Nanobody variants against an actinomycete glyoxalase

The starting design is a 117-residue nanobody that has no reliably predicted position on its target, a glyoxalase from Actinomycetes. All structures and effects on binding described here come from computation, with none measured at the bench.

Target sequence: MASPARGKVTWFELASSDVARAAEFYGELFGWEFNGDVDIYLAASPVEGGIAGGIIPATPDVGSYATFGVEVDDVDDTYARALDKGATSVVAPTDNPGGVRSAYLRDADGSLFAIYRFGASSS

Starting nanobody: QLQLVESGGGLVQAGGSLRLSCTASGSTYDMGWFRQGPGKEREFVAVIRYVDGDTYYVDSVKGRFTISRDNAKNTLYLQMNSLKSEDTAVYYCAAGASPLMGGYAYWGKGTRVTVSS

Computed backbone of the complex, before any changes:
Amino acid sequence: MASPARGKVTWFELASSDVARAAEFYGELFGWEFNGDVDIYLAASPVEGGIAGGIIPATPDVGSYATFGVEVDDVDDTYARALDKGATSVVAPTDNPGGVRSAYLRDADGSLFAIYRFGASSS
Amino acid sequence: QLQLVESGGGLVQAGGSLRLSCTASGSTYDMGWFRQGPGKEREFVAVIRYVDGDTYYVDSVKGRFTISRDNAKNTLYLQMNSLKSEDTAVYYCAAGASPLMGGYAYWGKGTRVTVSS
Repeated sequence: MASPARGKVTWFELASSDVARAAEFYGELFGWEFNGDVDIYLAASPVEGGIAGGIIPATPDVGSYATFGVEVDDVDDTYARALDKGATSVVAPTDNPGGVRSAYLRDADGSLFAIYRFGASSS
Repeated sequence: QLQLVESGGGLVQAGGSLRLSCTASGSTYDMGWFRQGPGKEREFVAVIRYVDGDTYYVDSVKGRFTISRDNAKNTLYLQMNSLKSEDTAVYYCAAGASPLMGGYAYWGKGTRVTVSS
């Protein structure tokens, strides 16, 4: 039996109205290196002792943010339990390319967070 | 700047096996394989997690393909057994998945696999 995932923060995410300028800012300030497509997603190269993350274009509906992602065992179950505990949905559970399922929510005080899971190991 | 270089593609008869390799210049990323068949969109094949080594496969390859990684050599592998003509594709290595948007930040140039009947 694989150990259940604990509520680890394993991803940081910035949404920006100008992804290239944000990458330049954080690159100059923290020495982060970025790769990817500014119209889709830029990954920050991992720094020893840190977590992975990146920058995406902000959308009009959600706007700019800095948030984090928690890897969970079951996105749909965790999403439902979060709503029962007073969270509100921002993006309902969605299958993304590359075998990842994710959702975004706000807690009862409006703070944005995300949950995700890569596919499960089979039997 | 992470670079991904695939190798191991070739021509193989249906029922045969191939092992693909992808070397990276150093990575602490989740890594995966994608493929693009003739006239098709690129599709997910398999991923291996950096943090715990867990693996996930598209249903069409389960039981036939095995993804693995040698962290000491910074090399990702895809063992492909029981190959079918439907597996004919260019296979791409990818790294740096965005779990919230589903994109990958780094891509190799691909290696061609042709399965003849």

Numbering runs sequentially along each chain rather than by an antibody scheme. Residues belong to the binder unless identified as the target's. Each mutant is built from, and compared with, the best design so far, called the working design.

Q: What do Y29→L, P99→M and L100→H do together?

A: They are predicted to be tolerated, with no real gain. Neither version settles convincingly on the target, so contacts cannot explain the tie. The start remains the working design.

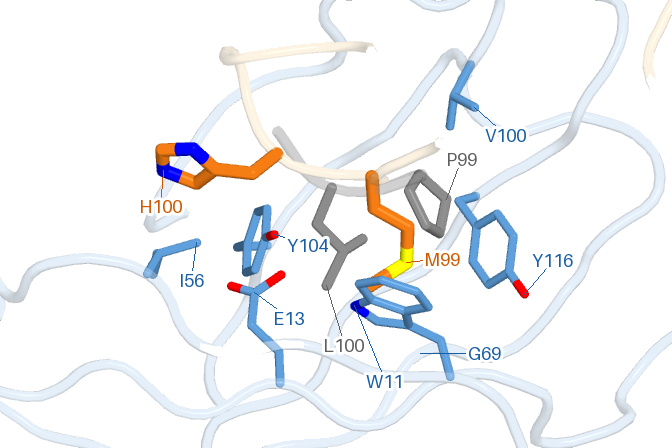
P99→M and L100→H near target W11, E13, Y104 and Y116, with old side chains gray, new ones orange and target residues blue. Here and below, any dashes link polar atoms that lie close in one sampled model; only those that persist from model to model count as bonds in the text.

Q: What is the effect of G103→K?

A: The modelled interface improves, and the mutation is carried forward. The nanobody now takes a defined position, with K103 brushing target I40 and Y41. So light a contact hardly explains the gain; replacing a flexible glycine may also steady the loop.

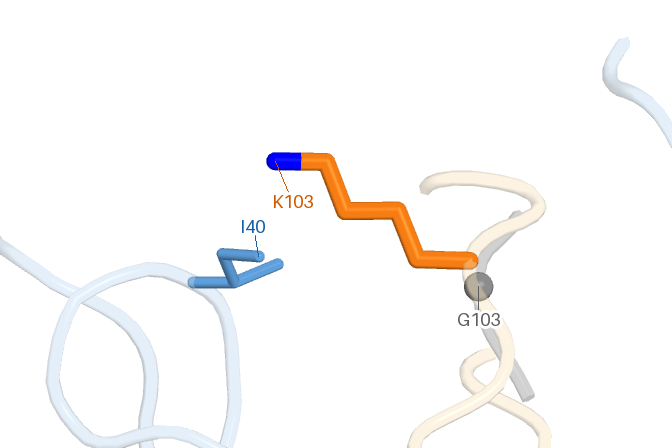
G103→K beside target I40.

Q: How does A97→G fare?

A: It scores about level with the working design and is not kept. The backbone of A97 hydrogen-bonds to target Y41, whereas glycine only grazes target W11 and Y41. Y29 also loses a hydrogen bond to the backbone of target V47. Neither bond appears essential.

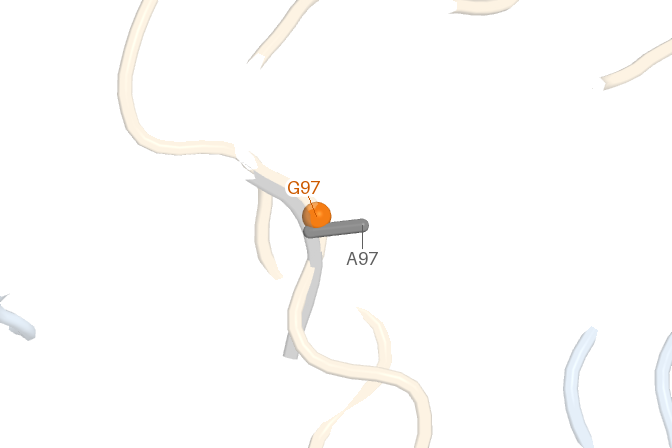
A97→G, with no target residue near enough to be drawn.

Q: What about Y29→V, G102→L and K103→M?

A: This mutant scores far below the working design and has no dependable placement. Y29 had rested against target A44, S45, P46, I51 and A52, hydrogen-bonding to the backbone there. Valine lacks both its reach and its hydroxyl. G102 had only light contact with target N96 and P97, as had K103 with target I40 and Y41. Losing the tyrosine is a plausible cause, but it is not isolated.

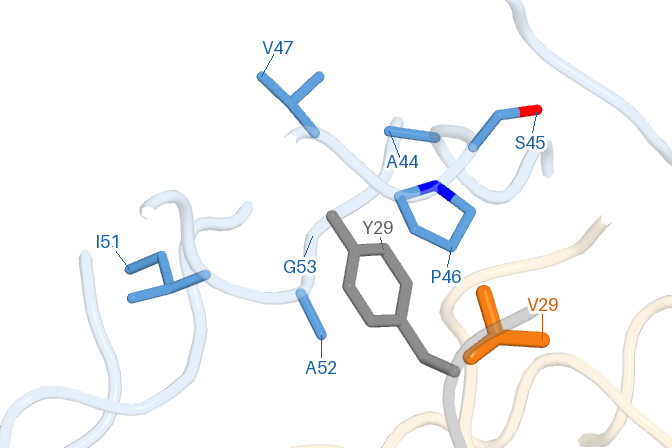
Y29→V overlaid on the earlier design's pose, near target A44, S45, P46 and I51.

Q: What follows from D30→P, G53→D and P99→L?

A: The set is expected to reduce affinity and is dropped. P99 had nestled against target W11, V100, Y116 and F118, D30 had skimmed target F118, and G53 had no consistent partner. The mutant's position is uncertain. All three mutations alter backbone freedom, so a changed loop shape could be responsible.

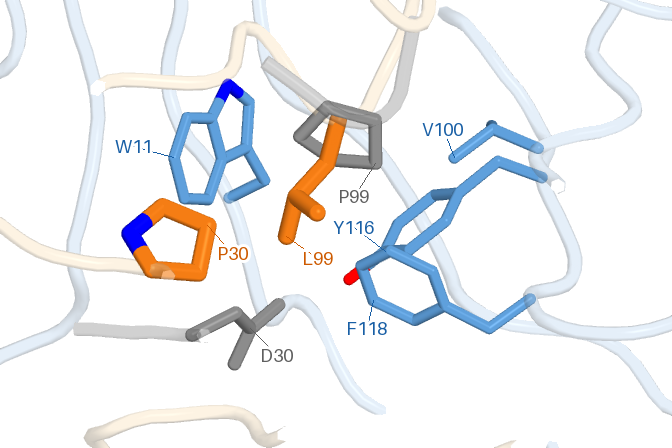
P99→L and D30→P with target W11, V100, Y116 and F118.

Q: How do T28→S, Y29→M and L100→W compare?

A: The modelled interface deteriorates sharply, leaving no clear binding arrangement. T28 had merely grazed target P46, but Y29 and L100 were both extensively engaged. L100 had occupied a largely aromatic pocket formed by target W11, Y104, A114 and Y116, with a backbone hydrogen bond to target S102. Tryptophan may crowd that pocket, and methionine cannot replace the tyrosine hydroxyl.

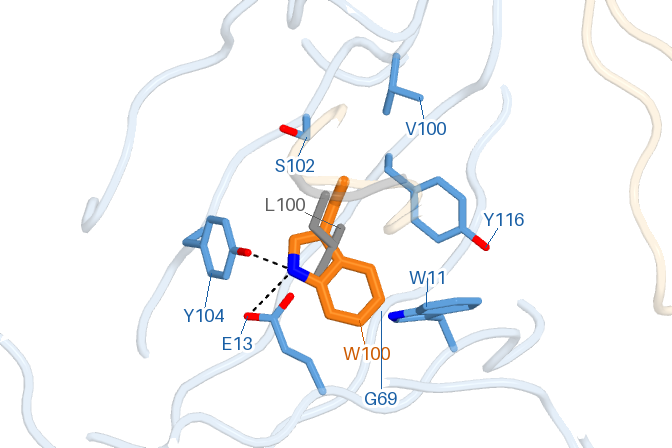
L100→W among target W11, E13, S102, Y104 and Y116.

Q: What does D30→V do alone?

A: It is predicted to be severely damaging, and the nanobody can no longer be placed with confidence. The aspartate's faint contact with target F118 does not explain so large a loss.

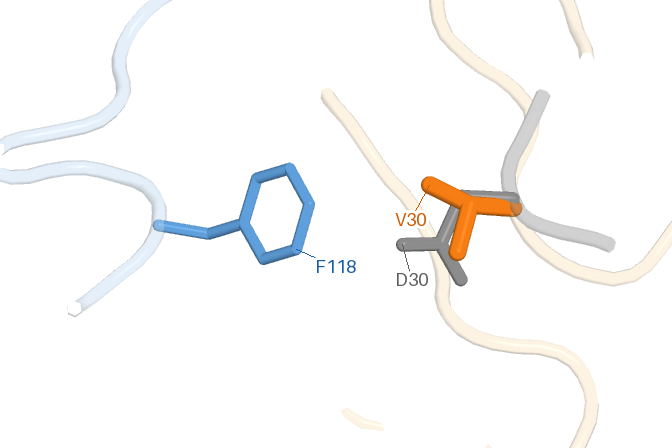
D30→V beside target F118.

Q: What happens with R49→F, S98→W and L100→F?

A: The mutant scores far below the working design, with its docking unresolved. R49 had formed a salt bridge with target E71 and leaned on target F118. The small S98 had fitted against target W11 and Y41, near the L100 pocket. Lost charge pairing and added bulk could both contribute.

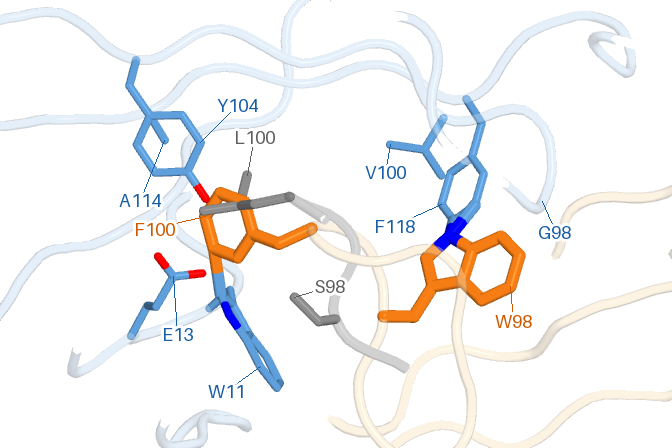
L100→F and S98→W near target W11, E13, Y104 and F118.

Q: How does the binder's Y104→M turn out?

A: It is expected to reduce affinity greatly, and no trustworthy complex emerges. This tyrosine had only brushed target G98, so its contacts leave the result unexplained. It may support the binder's own loop.

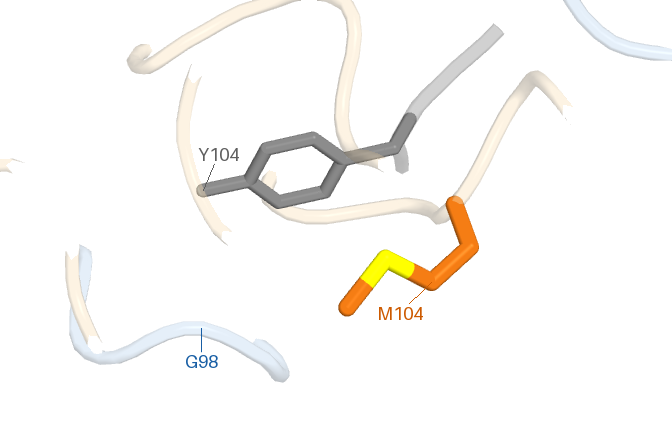
Binder Y104→M beside target G98.

Q: What comes of Y29→M, L100→K and G102→M?

A: Together they are predicted to be highly damaging, leaving the nanobody's position undefined. Y29 loses its ring and hydroxyl, a charge replaces the leucine that filled the pocket, and a long side chain appears where glycine had skimmed target N96 and P97. Any of these could be at fault.

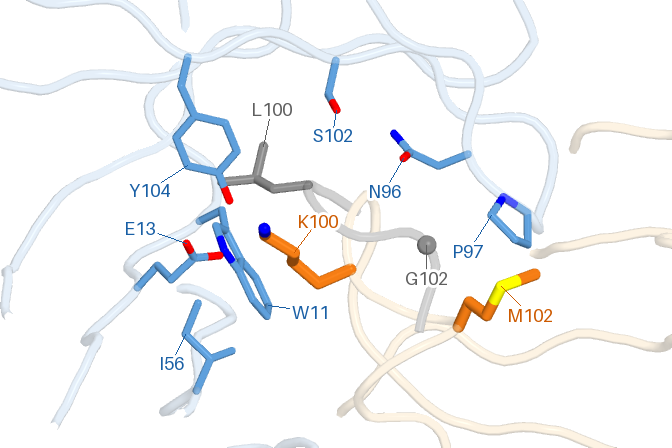
L100→K and G102→M overlaid on the earlier design's pose, near target W11, E13, N96 and P97.

Q: What is the effect of Y56→D?

A: The modelled interface deteriorates badly, with no settled placement. Y56 had lain against target F118 and G119. A short, charged aspartate is probably a poor substitute for a ring on that nonpolar surface.

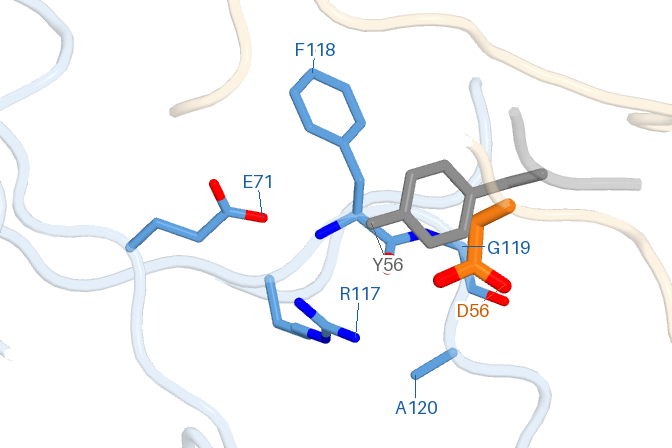
Y56→D near target E71, R117, F118 and G119.

Q: How does L100→Y fare by itself?

A: It scores far below the working design, which still carries only G103→K. No reliable complex remains to preserve leucine's pocket contacts or its backbone bond to target S102. In this loop, the longer, rigid tyrosine seems to fit the pocket poorly.

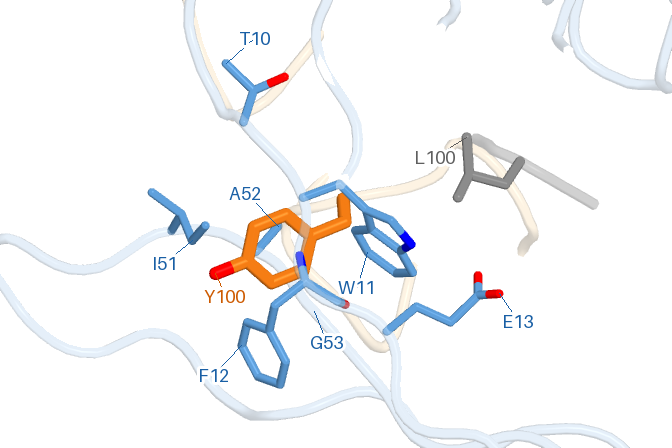
L100→Y overlaid on the earlier design's pose, near target T10, W11, F12 and E13.

Q: What about Y50→L, A97→I and S98→I?

A: They are expected to reduce affinity steeply, and the docking becomes uncertain. Y50 had lightly touched target P46, A97 had bonded through its backbone to target Y41, and S98 had sat against target W11 and Y41. Branched isoleucines may be too bulky so close to those rings, though the effects cannot be separated.

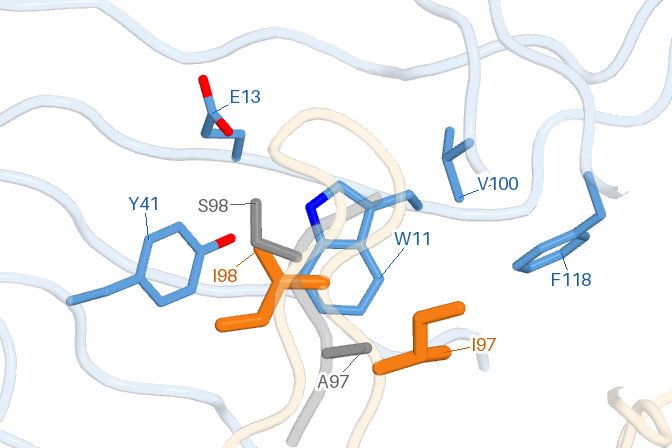
S98→I and A97→I near target W11, E13 and Y41.

Q: What do P99→L, L100→Y and Y106→I do together?

A: The combination is predicted to be advantageous and becomes the working design. L99 retains contact with target W11 and Y116 but not V100 or F118. Y100 trades the pocket for target I56, which M101 releases. I106 rests on target N35, without tyrosine's hydrogen bonds to target N35 and G36.

Target N35 instead bonds to Y29 and the backbone of L2. Y29 also gains packing on target A43 while losing target A52 and its bond to target V47. Since L100→Y alone is damaging in the model, its neighbours evidently matter, and the rearrangement around target N35 may compensate.

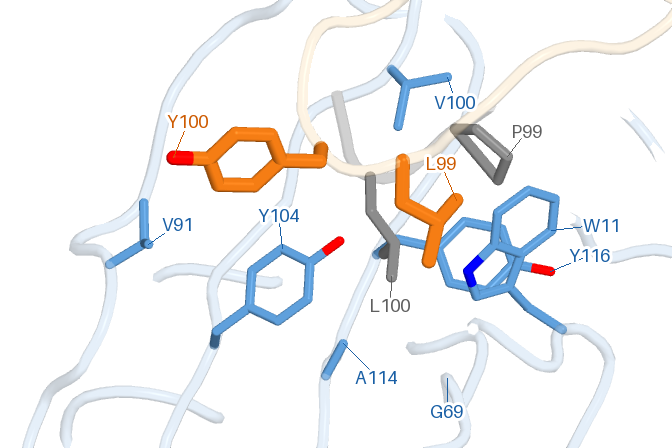
P99→L and L100→Y with target W11, V100, Y104 and Y116.

Q: What follows from L99→P, Y100→L and M101→T?

A: The modelled interface improves greatly, and all three are kept. The nanobody shifts, and the restored L100 sits among target W11, E13, Y104, A114 and Y116, regaining its backbone bond to target S102. P99 holds target W11 and Y116 as leucine did. T101 grazes target E13, N96 and Y104, where methionine grazed target N96 and P97.

Elsewhere, Y29 gains a bond to target S45, F34 moves from target G98 to P97, and V47 meets target G98. F44 leaves target G99, and R49 loses a bond to target Y116. Refilling the pocket is a likely contributor, but is not tested separately.

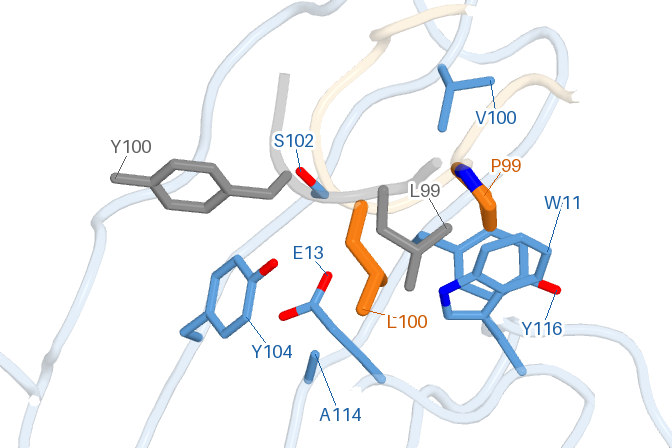
Y100→L and L99→P among target W11, E13, S102, Y104 and Y116.

Q: How does A97→G fare in this background?

A: It is expected to enhance affinity and joins the working design. Here both alanine and glycine only brush target W11 and Y41, so position 97 has no hydrogen bond to lose. F34 returns from target P97 to G98, F44 regains target G99, and V47 leaves target G98. R49 exchanges its salt bridge with target E71 for a hydrogen bond to target Y116. Glycine, neutral earlier, may let this version of the loop settle more comfortably.

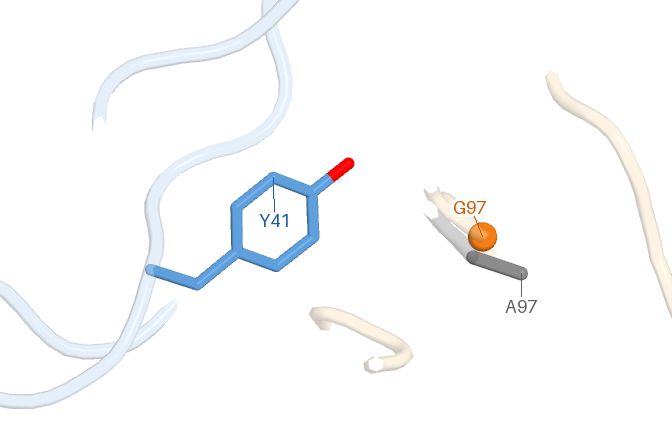
A97→G beside target Y41.

Q: What does L100→W do by itself?

A: It scores below the working design and is not kept. Tryptophan retains leucine's contacts, adds packing on target F12, F68 and S102, and hydrogen-bonds to target E13 and Y104. However, K103 loses target I40, and R49 leaves target Y116 while regaining its salt bridge with target E71. The large ring may gain local contact at the expense of the wider fit.

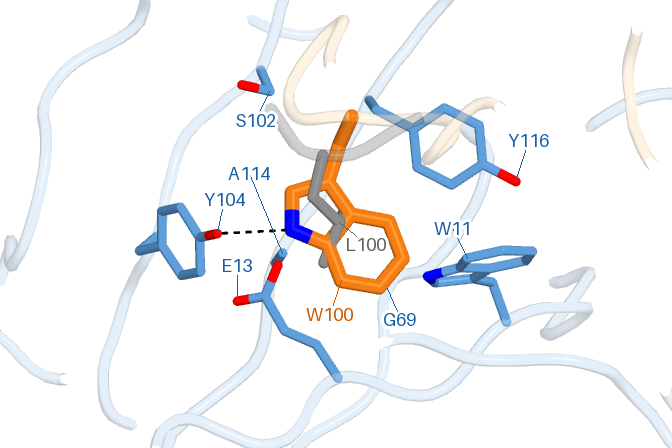
L100→W among target W11, E13, G69, Y104 and Y116.

The best design overall carries A97→G, M101→T, G103→K and Y106→I. It scores far above the start and has a confidently predicted interface.

Its sequence: QLQLVESGGGLVQAGGSLRLSCTASGSTYDMGWFRQGPGKEREFVAVIRYVDGDTYYVDSVKGRFTISRDNAKNTLYLQMNSLKSEDTAVYYCAAGGSPLTGKYAIWGKGTRVTVSS

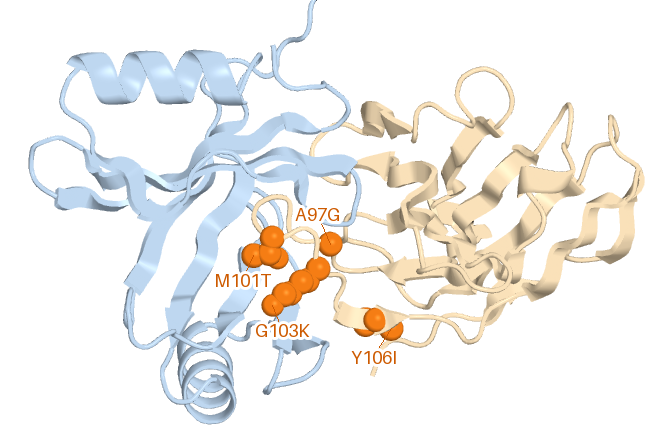
The whole final complex, with the target pale blue, the binder pale orange and side chains that differ from the start as orange spheres.

The predictions favor a binder that seats leucine at position 100 among target W11, E13, G69, Y104, A114 and Y116, with its backbone bonded to target N96 and S102. Compact G97, S98 and P99 suit the approach past target Y41 and W11, and K103 lies against target I40 and Y41. On one flank, Y29 supplies a ring and hydrogen bonds around target N35, A43 and S45, with the nonpolar I106 also meeting target N35. On the other, R49 and the aromatic Y56 cover target F118, while F34 and F44 rest on target G98.

The predictions also favor keeping the binder's D30 and Y104 despite their sparse contacts. They argue against aspartate at 56 and aromatic replacements for L100, even one that adds contacts. Less certainly, because the evidence comes from combined mutations, they disfavor bulk at 97 and 98, a charge at 100 and the loss of Y29.